# Mutating a minibinder against Skp

The target was the periplasmic chaperone for outer membrane proteins Skp, from Aquificales.

Target sequence: MKKFLSLFLLLLVITGYSYAQEKLAYVDLIKVMNQSKTGHNLRKEIEDKFNFYKQKIKDMQNQIEEIKKQLESPLLSDKAKSEKQAKIRELERQIRNLTIEAQTKLNKMKQDAEKQLIEKIKLAAKEYTDKNNTDIIFTNGLYGAILYASKKIDITDKIIKLLDKEEK

Starting minibinder: MSIAKEMAEMARIYLELSGNVSPESTARVEEIAEILSKIDDDDENSWFLIFRLLDALEEAESD

All structures and outcomes here were computed, with each design judged at its predicted interface, and none was measured.

Trial 1. The mutation E61->A shortened a glutamate in the binder's third helix that only grazed the target's I100 and Q103. Predicted binding strength was higher than for the starting design. Alanine made no lasting target contact, so the benefit may have come from removing a poorly paired charge or from alanine's preference for helices. This became the working design.

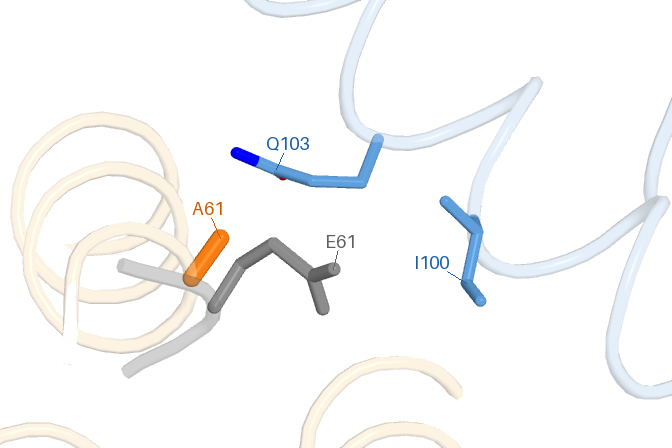
E61->A near the target's I100 and Q103, with the old side chain in gray, the new one in orange and target residues in blue. The close-ups each come from a single predicted structure, whose polar contacts are dashed; the text goes by what most predictions agree on, which may be fewer bonds.

Trial 2. E44->L changed a binder loop residue that made a backbone hydrogen bond with the target's N34. The prediction was a large setback, and the mutation was dropped. The binder could no longer be placed reliably on the target. A backbone bond need not depend on the side chain, so perhaps the loop itself needed a polar or acidic residue.

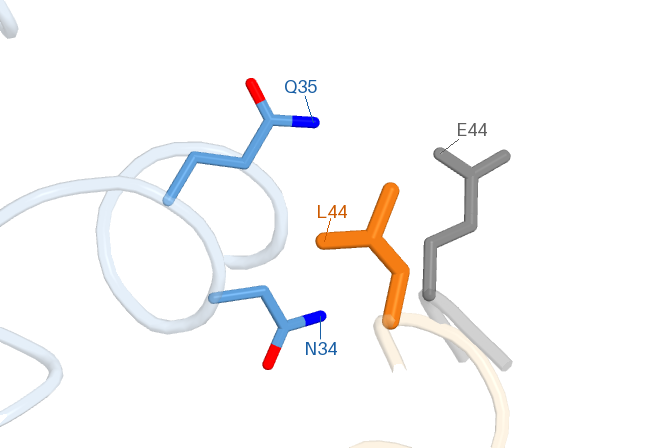
E44->L with the target's N34 and Q35.

Trial 3. L54->Y + D55->G altered neighbors in the binder's third helix. L54 lay against the target's L106 and K110 and had a backbone hydrogen bond with N107, while D55 formed a salt bridge with K110. Under this pair, the modeled interaction was strongly disfavored, and neither mutation was kept. No trustworthy binding position emerged. Tyrosine may have been too bulky, and glycine both removes the charge and loosens helices, so either could have been responsible.

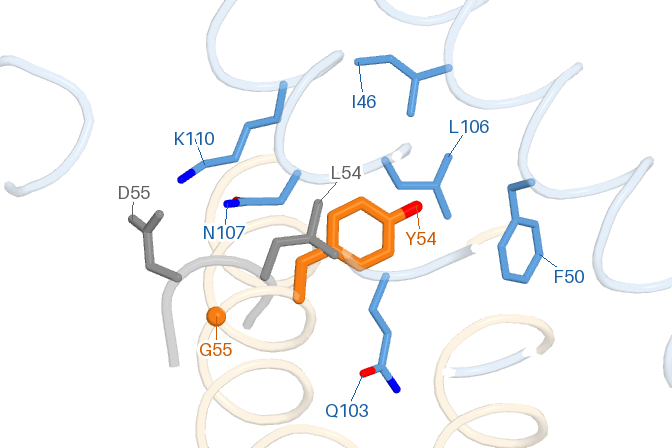
L54->Y + D55->G among the target's I46, F50, Q103, L106, N107 and K110.

Trial 4. M7->Y replaced a methionine in the binder's first helix that rested on the target's F50. Modeling suggested that the binder lost affinity, so methionine stayed. Tyrosine still met F50, but the binder's Y14 lost contact with the target's I100. The hydroxyl may have suited this greasy patch poorly, or the stiffer side chain may have nudged the helix.

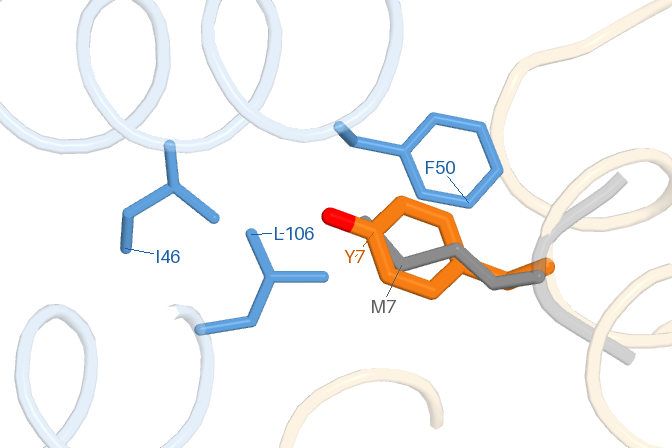
M7->Y beside the target's I46, F50 and L106.

Trial 5. L17->Y enlarged a residue further along the binder's first helix, where leucine touched the target's R96. Binding strength was predicted to exceed that of the working design, and the mutation was carried forward. Tyrosine reached the target's E92 and I95 as well as R96, and the binder's I13 picked up the target's I57. The broader packing probably outweighed a lost hydrogen bond between the binder's E58 and the target's N107.

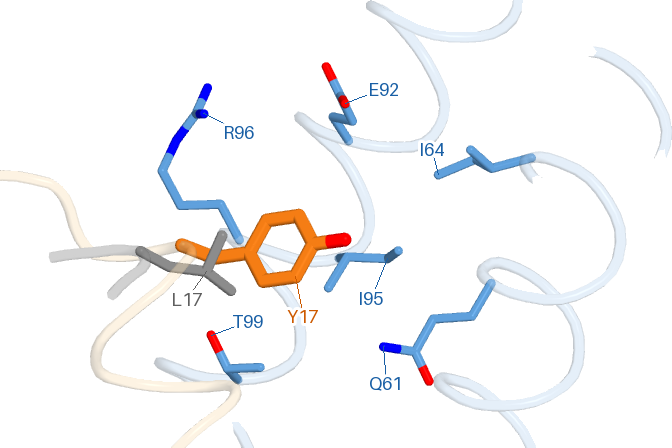
L17->Y surrounded by the target's Q61, I64, E92, I95, R96 and T99.

Trial 6. E58->K reversed the charge of a residue in the binder's third helix that leaned on the target's N107. It was likely a wash, by prediction, and was not adopted. Lysine leaned on N107 too, although the binder's W47 lost contact with the target's E47. A long side chain of either charge could apparently do this job.

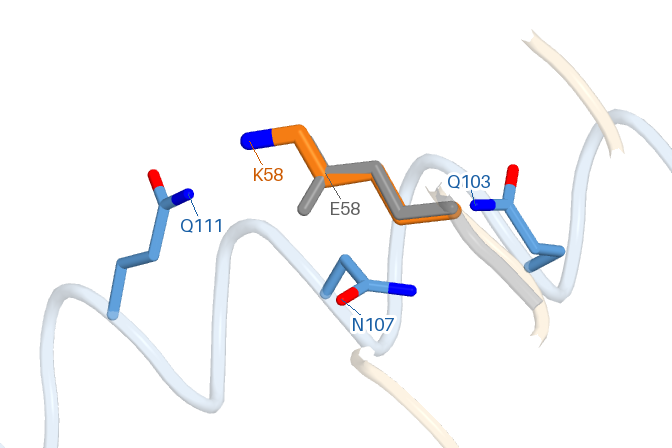
E58->K near the target's Q103, N107 and Q111.

Trial 7. Y14->F removed the hydroxyl from a tyrosine in the binder's first helix that covered the target's T99 and I100. The computed interaction was heavily disfavored, so tyrosine was retained. Phenylalanine touched T99 and Q103 but not I100, and a distant salt bridge between the binder's R52 and the target's E114 disappeared. The hydroxyl may have helped seat the ring in this design, though the contacts did not clearly explain so large a drop.

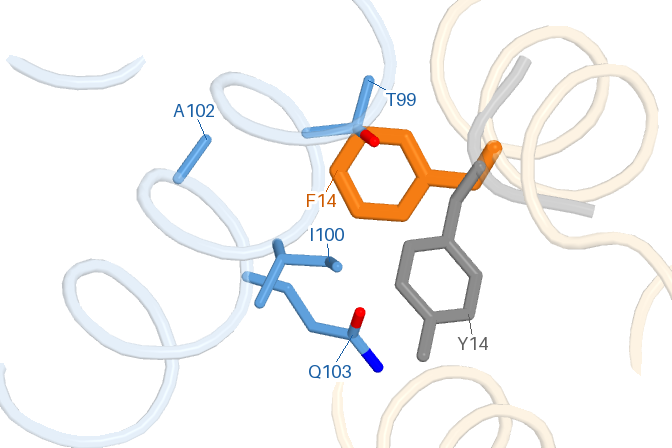
Y14->F with the target's T99, I100, A102 and Q103.

Trial 8. E58->Q neutralized the binder glutamate lying against the target's N107. Modeling suggested that the binder retained its affinity, and the working design stayed as it was. Glutamine preserved the contact. With negative, positive and neutral residues all faring alike, charge seemed to matter little here.

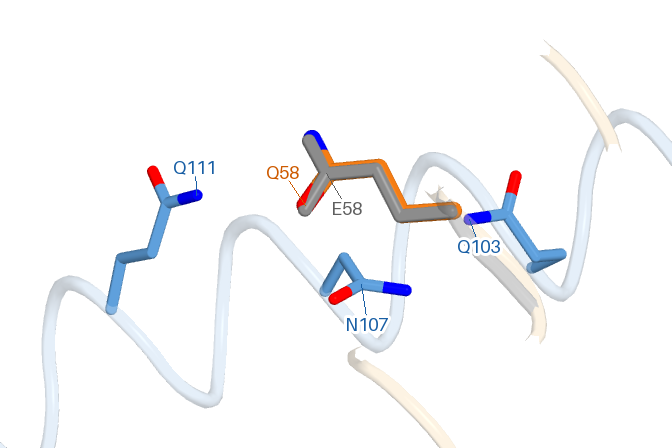
E58->Q near the target's Q103, N107 and Q111.

Trial 9. M10->T put a short, branched residue in the binder's first helix, where methionine pressed on the target's F50. Predicted binding strength fell far below that of the working design, and the mutation was discarded. Threonine still touched F50, but the binder's Y14 and Y17 lost the target's I100 and E92, respectively. A charge repulsion between the binder's R52 and the target's K110 also vanished, without rescuing the design. Threonine probably filled the space less well, and it is a poorer helix former.

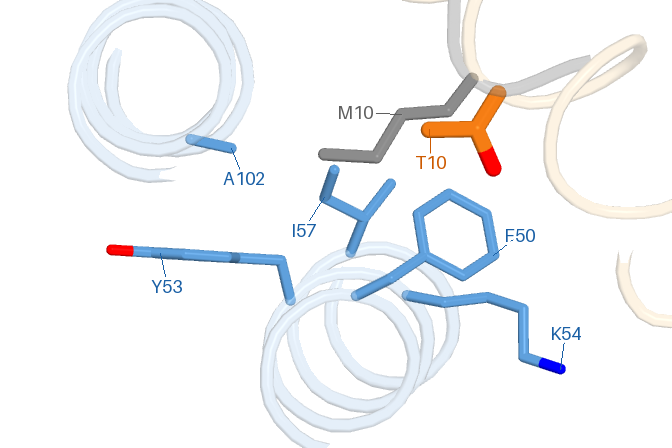
M10->T among the target's F50, Y53, K54, I57 and A102.

Trial 10. M7->F + S18->N changed the binder methionine on the target's F50 and a loop serine, just past the first helix, that brushed the target's R96. The pair was predicted to be an improvement, and both joined the working design. F7 kept the F50 contact, N18 hydrogen-bonded to the target's T99, and the binder's M10 gained the target's I57. The new bond and a ring without tyrosine's hydroxyl were both plausible contributors, but neither mutation was tested alone.

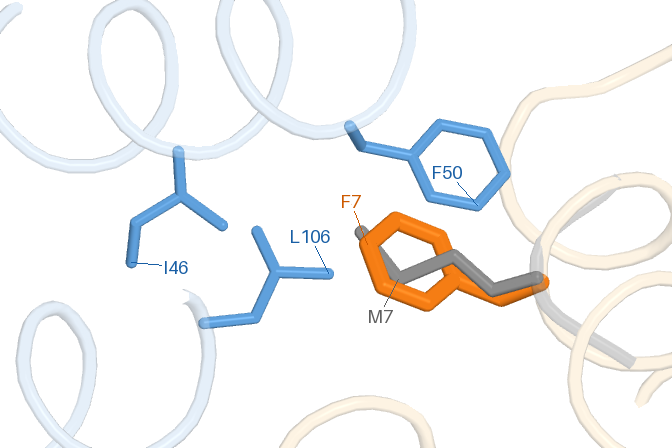
M7->F beside the target's I46, F50 and L106.

Trial 11. F51->L + L54->W shrank one residue of the binder's third helix and enlarged another. F51 contacted the target's M33, I46, K110 and E114, while L54 met L106, K110 and N107. Under these mutations, the predicted interaction was sharply disfavored, and both were dropped. L51 kept only K110. W54 packed against Q103, L106 and N107 and hydrogen-bonded to the Q103 backbone, while the binder's R52 lost its salt bridge to E114. Tryptophan's contacts may have failed to replace the phenylalanine's broad packing, or its bulk may have done harm of its own.

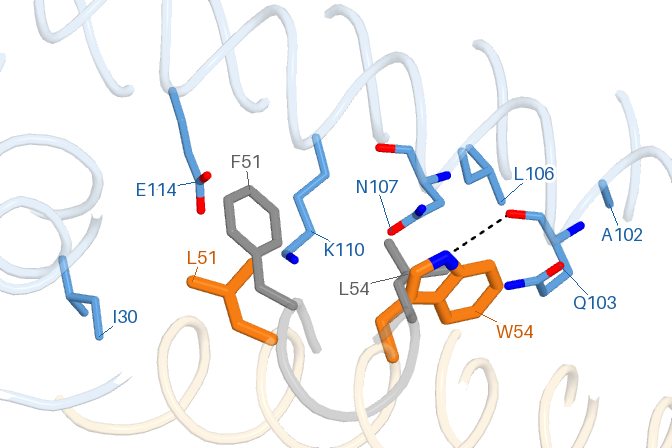
F51->L + L54->W with the target's I30, A102, Q103, L106, N107, K110 and E114.

Trial 12. E44->D shortened the binder's loop glutamate, which had the backbone hydrogen bond with the target's N34. Modeled affinity held steady, and the working design was unchanged. Aspartate maintained the bond. Set beside the leucine result, this suggested that polarity or charge counted for more than length.

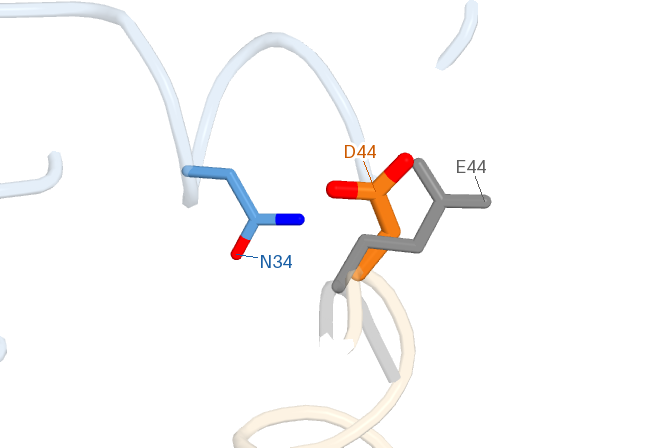
E44->D next to the target's N34.

Trial 13. E6->Q + R52->K touched both binding helices. The binder's E6 rested on the target's F50 and K54, forming a salt bridge with the latter. Its R52 paired with the target's E114 but also sat near the positive K110. Predicted binding strength was level with the working design, and the pair was not kept. Q6 held its packing and hydrogen-bonded to K54, while K52 only skimmed the target's L142 and Y143. A hydrogen bond may have sufficed at position 6, and losing both an attraction and a repulsion at 52 may have evened out.

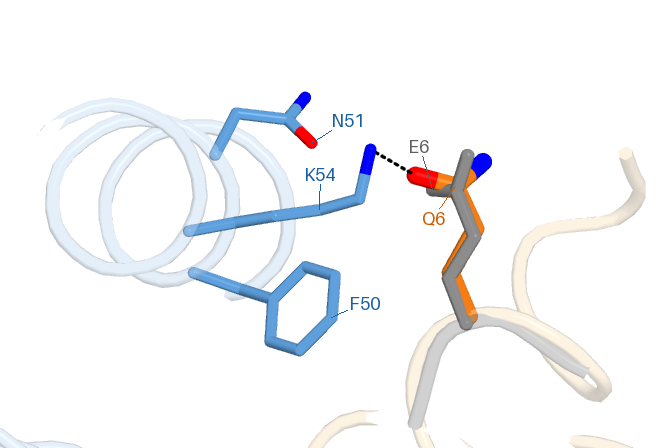
E6->Q with the target's F50, N51 and K54.

Trial 14. I13->Q + Y14->N made two residues of the binder's first helix more polar. I13 lightly touched the target's I57, Q61 and T99, and Y14 covered T99, I100 and Q103. This was likely a major setback in modeled binding, and it was discarded. Q13 had no stable contact and N14 kept only T99. The binder's M10 lost the target's Y53 and I57, and its Y17 lost E92, though a few contacts formed elsewhere, including Y17 with T99. Reduced hydrophobic coverage was a plausible cause, but the two mutations' shares could not be separated.

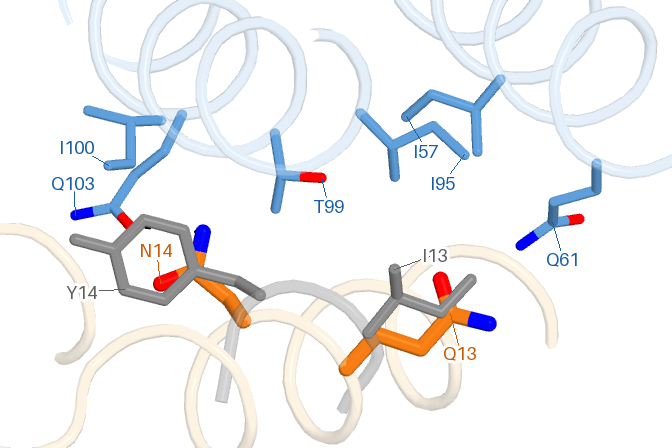
I13->Q + Y14->N among the target's I57, Q61, I95, T99, I100 and Q103.

Trial 15. A61->G removed the methyl group of the binder alanine, which by now just reached the target's Q103. The computed interaction was essentially unaffected, and alanine stayed. Glycine made no persistent contact. Its similar showing suggested that the gain in trial 1 owed more to removing glutamate than to anything special about alanine.

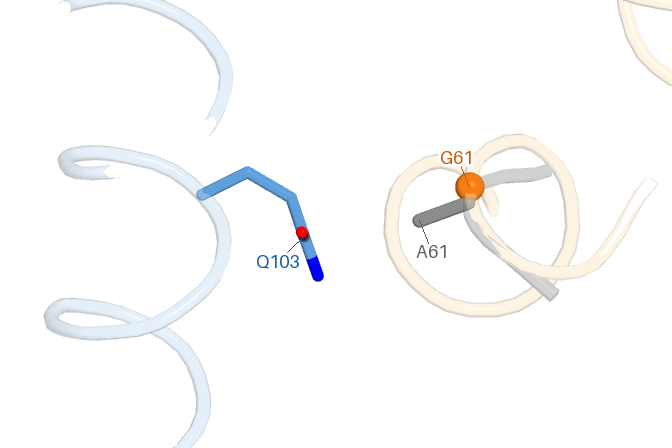
A61->G near the target's Q103.

Trial 16. Y14->F + L57->I changed the binder tyrosine over the target's T99, I100 and Q103, along with a third-helix leucine that grazed Q103. Modeling suggested that the binder retained its affinity, and the pair was not carried forward. F14 kept only T99, while the binder's I57 settled against Q103. Y14->F alone had fared far worse in trial 7, so its cost evidently depended on context. Isoleucine may have compensated, or the F7 and N18 acquired since then may have done so.

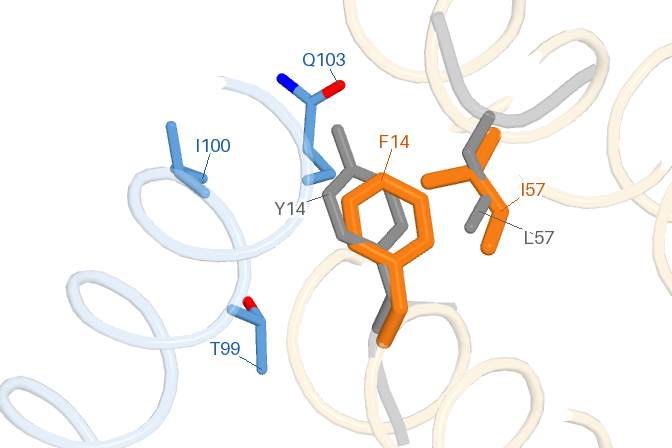
Y14->F + L57->I with the target's T99, I100 and Q103.

Trial 17. E6->H + D55->R replaced two binder acids: E6, which packed on the target's F50 and paired with its K54, and D55, which paired with its K110. Predicted binding strength was much lower than for the working design, which was kept. The binder shifted on the target. H6 touched the target's E47 and F50 and hydrogen-bonded to K54, but R55 found no steady partner. The binder's I3 slid from E47 and F50 to I46, its F7 gained L106 and K110, and its M10 lost Y53. Since a neutral residue at 6 had been tolerated, repulsion between R55 and K110 was a reasonable but unproven suspect.

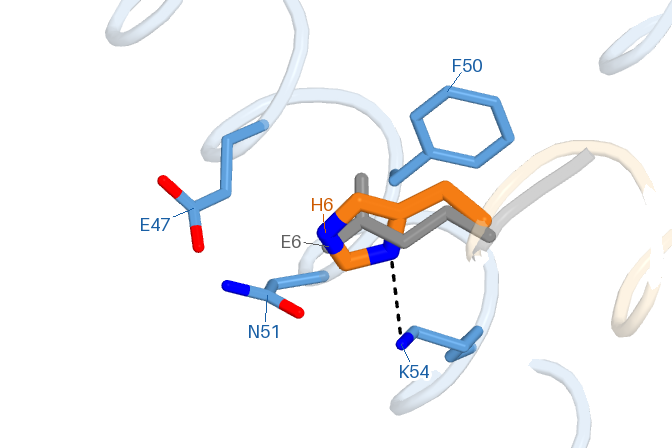
E6->H with the target's E47, F50, N51 and K54, showing the old binder overlaid on the new pose.

Trial 18. I13->V trimmed the binder isoleucine that sat loosely against the target's I57, Q61 and T99. The prediction was a wash, so isoleucine remained. Valine made the same light contacts, although the binder's M10 lost the target's I57. A smaller hydrophobic residue seemed adequate at this edge of the interface.

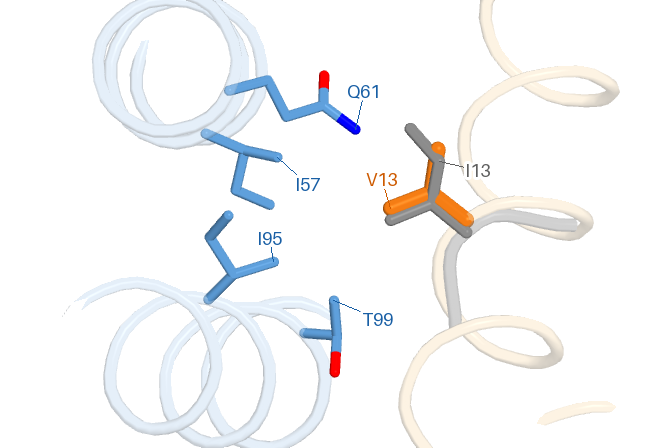
I13->V near the target's I57, Q61, I95 and T99.

Trial 19. F48->T replaced a ring in the binder's third helix that lay on the target's I30 and L142. Under this mutation, the modeled interaction was about the same, and the working design stood. Threonine kept I30 and hydrogen-bonded to the target's N34. That bond may have offset the loss of L142 and of the contacts from the binder's F51 and R52 to the target's E114, as may the relief of R52's repulsion with K110.

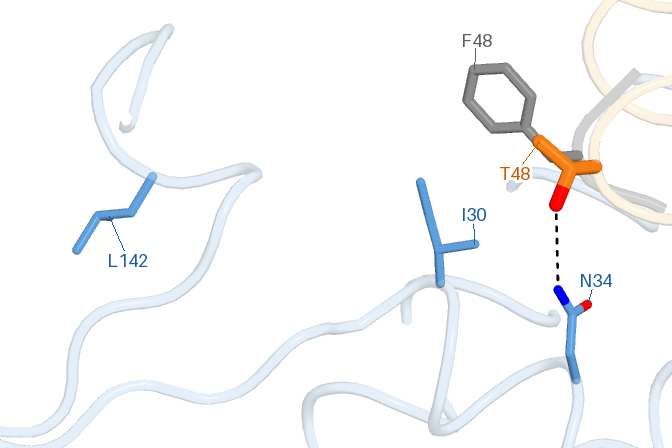
F48->T with the target's I30, N34 and L142.

The best design overall came from trial 10 and carried E61->A + L17->Y + M7->F + S18->N. It had a confidently modeled interface and was predicted to bind far better than the starting design.

Final minibinder: MSIAKEFAEMARIYLEYNGNVSPESTARVEEIAEILSKIDDDDENSWFLIFRLLDALEEAASD

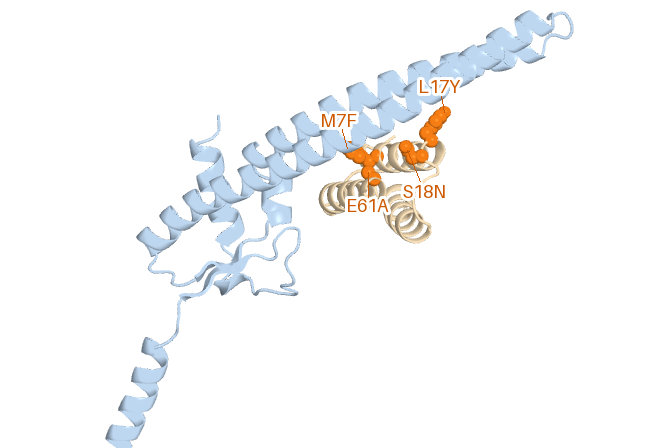
The final complex, with the target in pale blue, the binder in pale orange and side chains that differ from the start as orange spheres.

Against this target, the predictions favored two helices bearing large hydrophobic side chains. On the binder's first helix, that meant I3, F7 and M10 around the target's F50, an aromatic ring at 14 over T99, and tyrosine at 17 spanning E92, I95 and R96. Tyrosine was the safer ring at 14. On the third helix, the binder's W47, F51 and L54 covered the target surface formed by M33, R43, I46, L106 and K110, although W47 and I3 were never varied.

Around this core, the predictions favored an acid at binder position 44 by the target's N34, an aspartate at 55 facing K110, and a small residue at 61. Asparagine at 18 added a hydrogen bond to T99, but was tested only together with F7. Positions 6, 13, 48, 52 and 58 accepted at least one substitute with little predicted effect.

The single changes to avoid, by these predictions, were tyrosine at binder position 7, threonine at 10 and leucine at 44. Paired changes that shrank the rings at 14 or 51, enlarged L54 or removed the acid at 55 also fared badly, though their individual costs remained unresolved.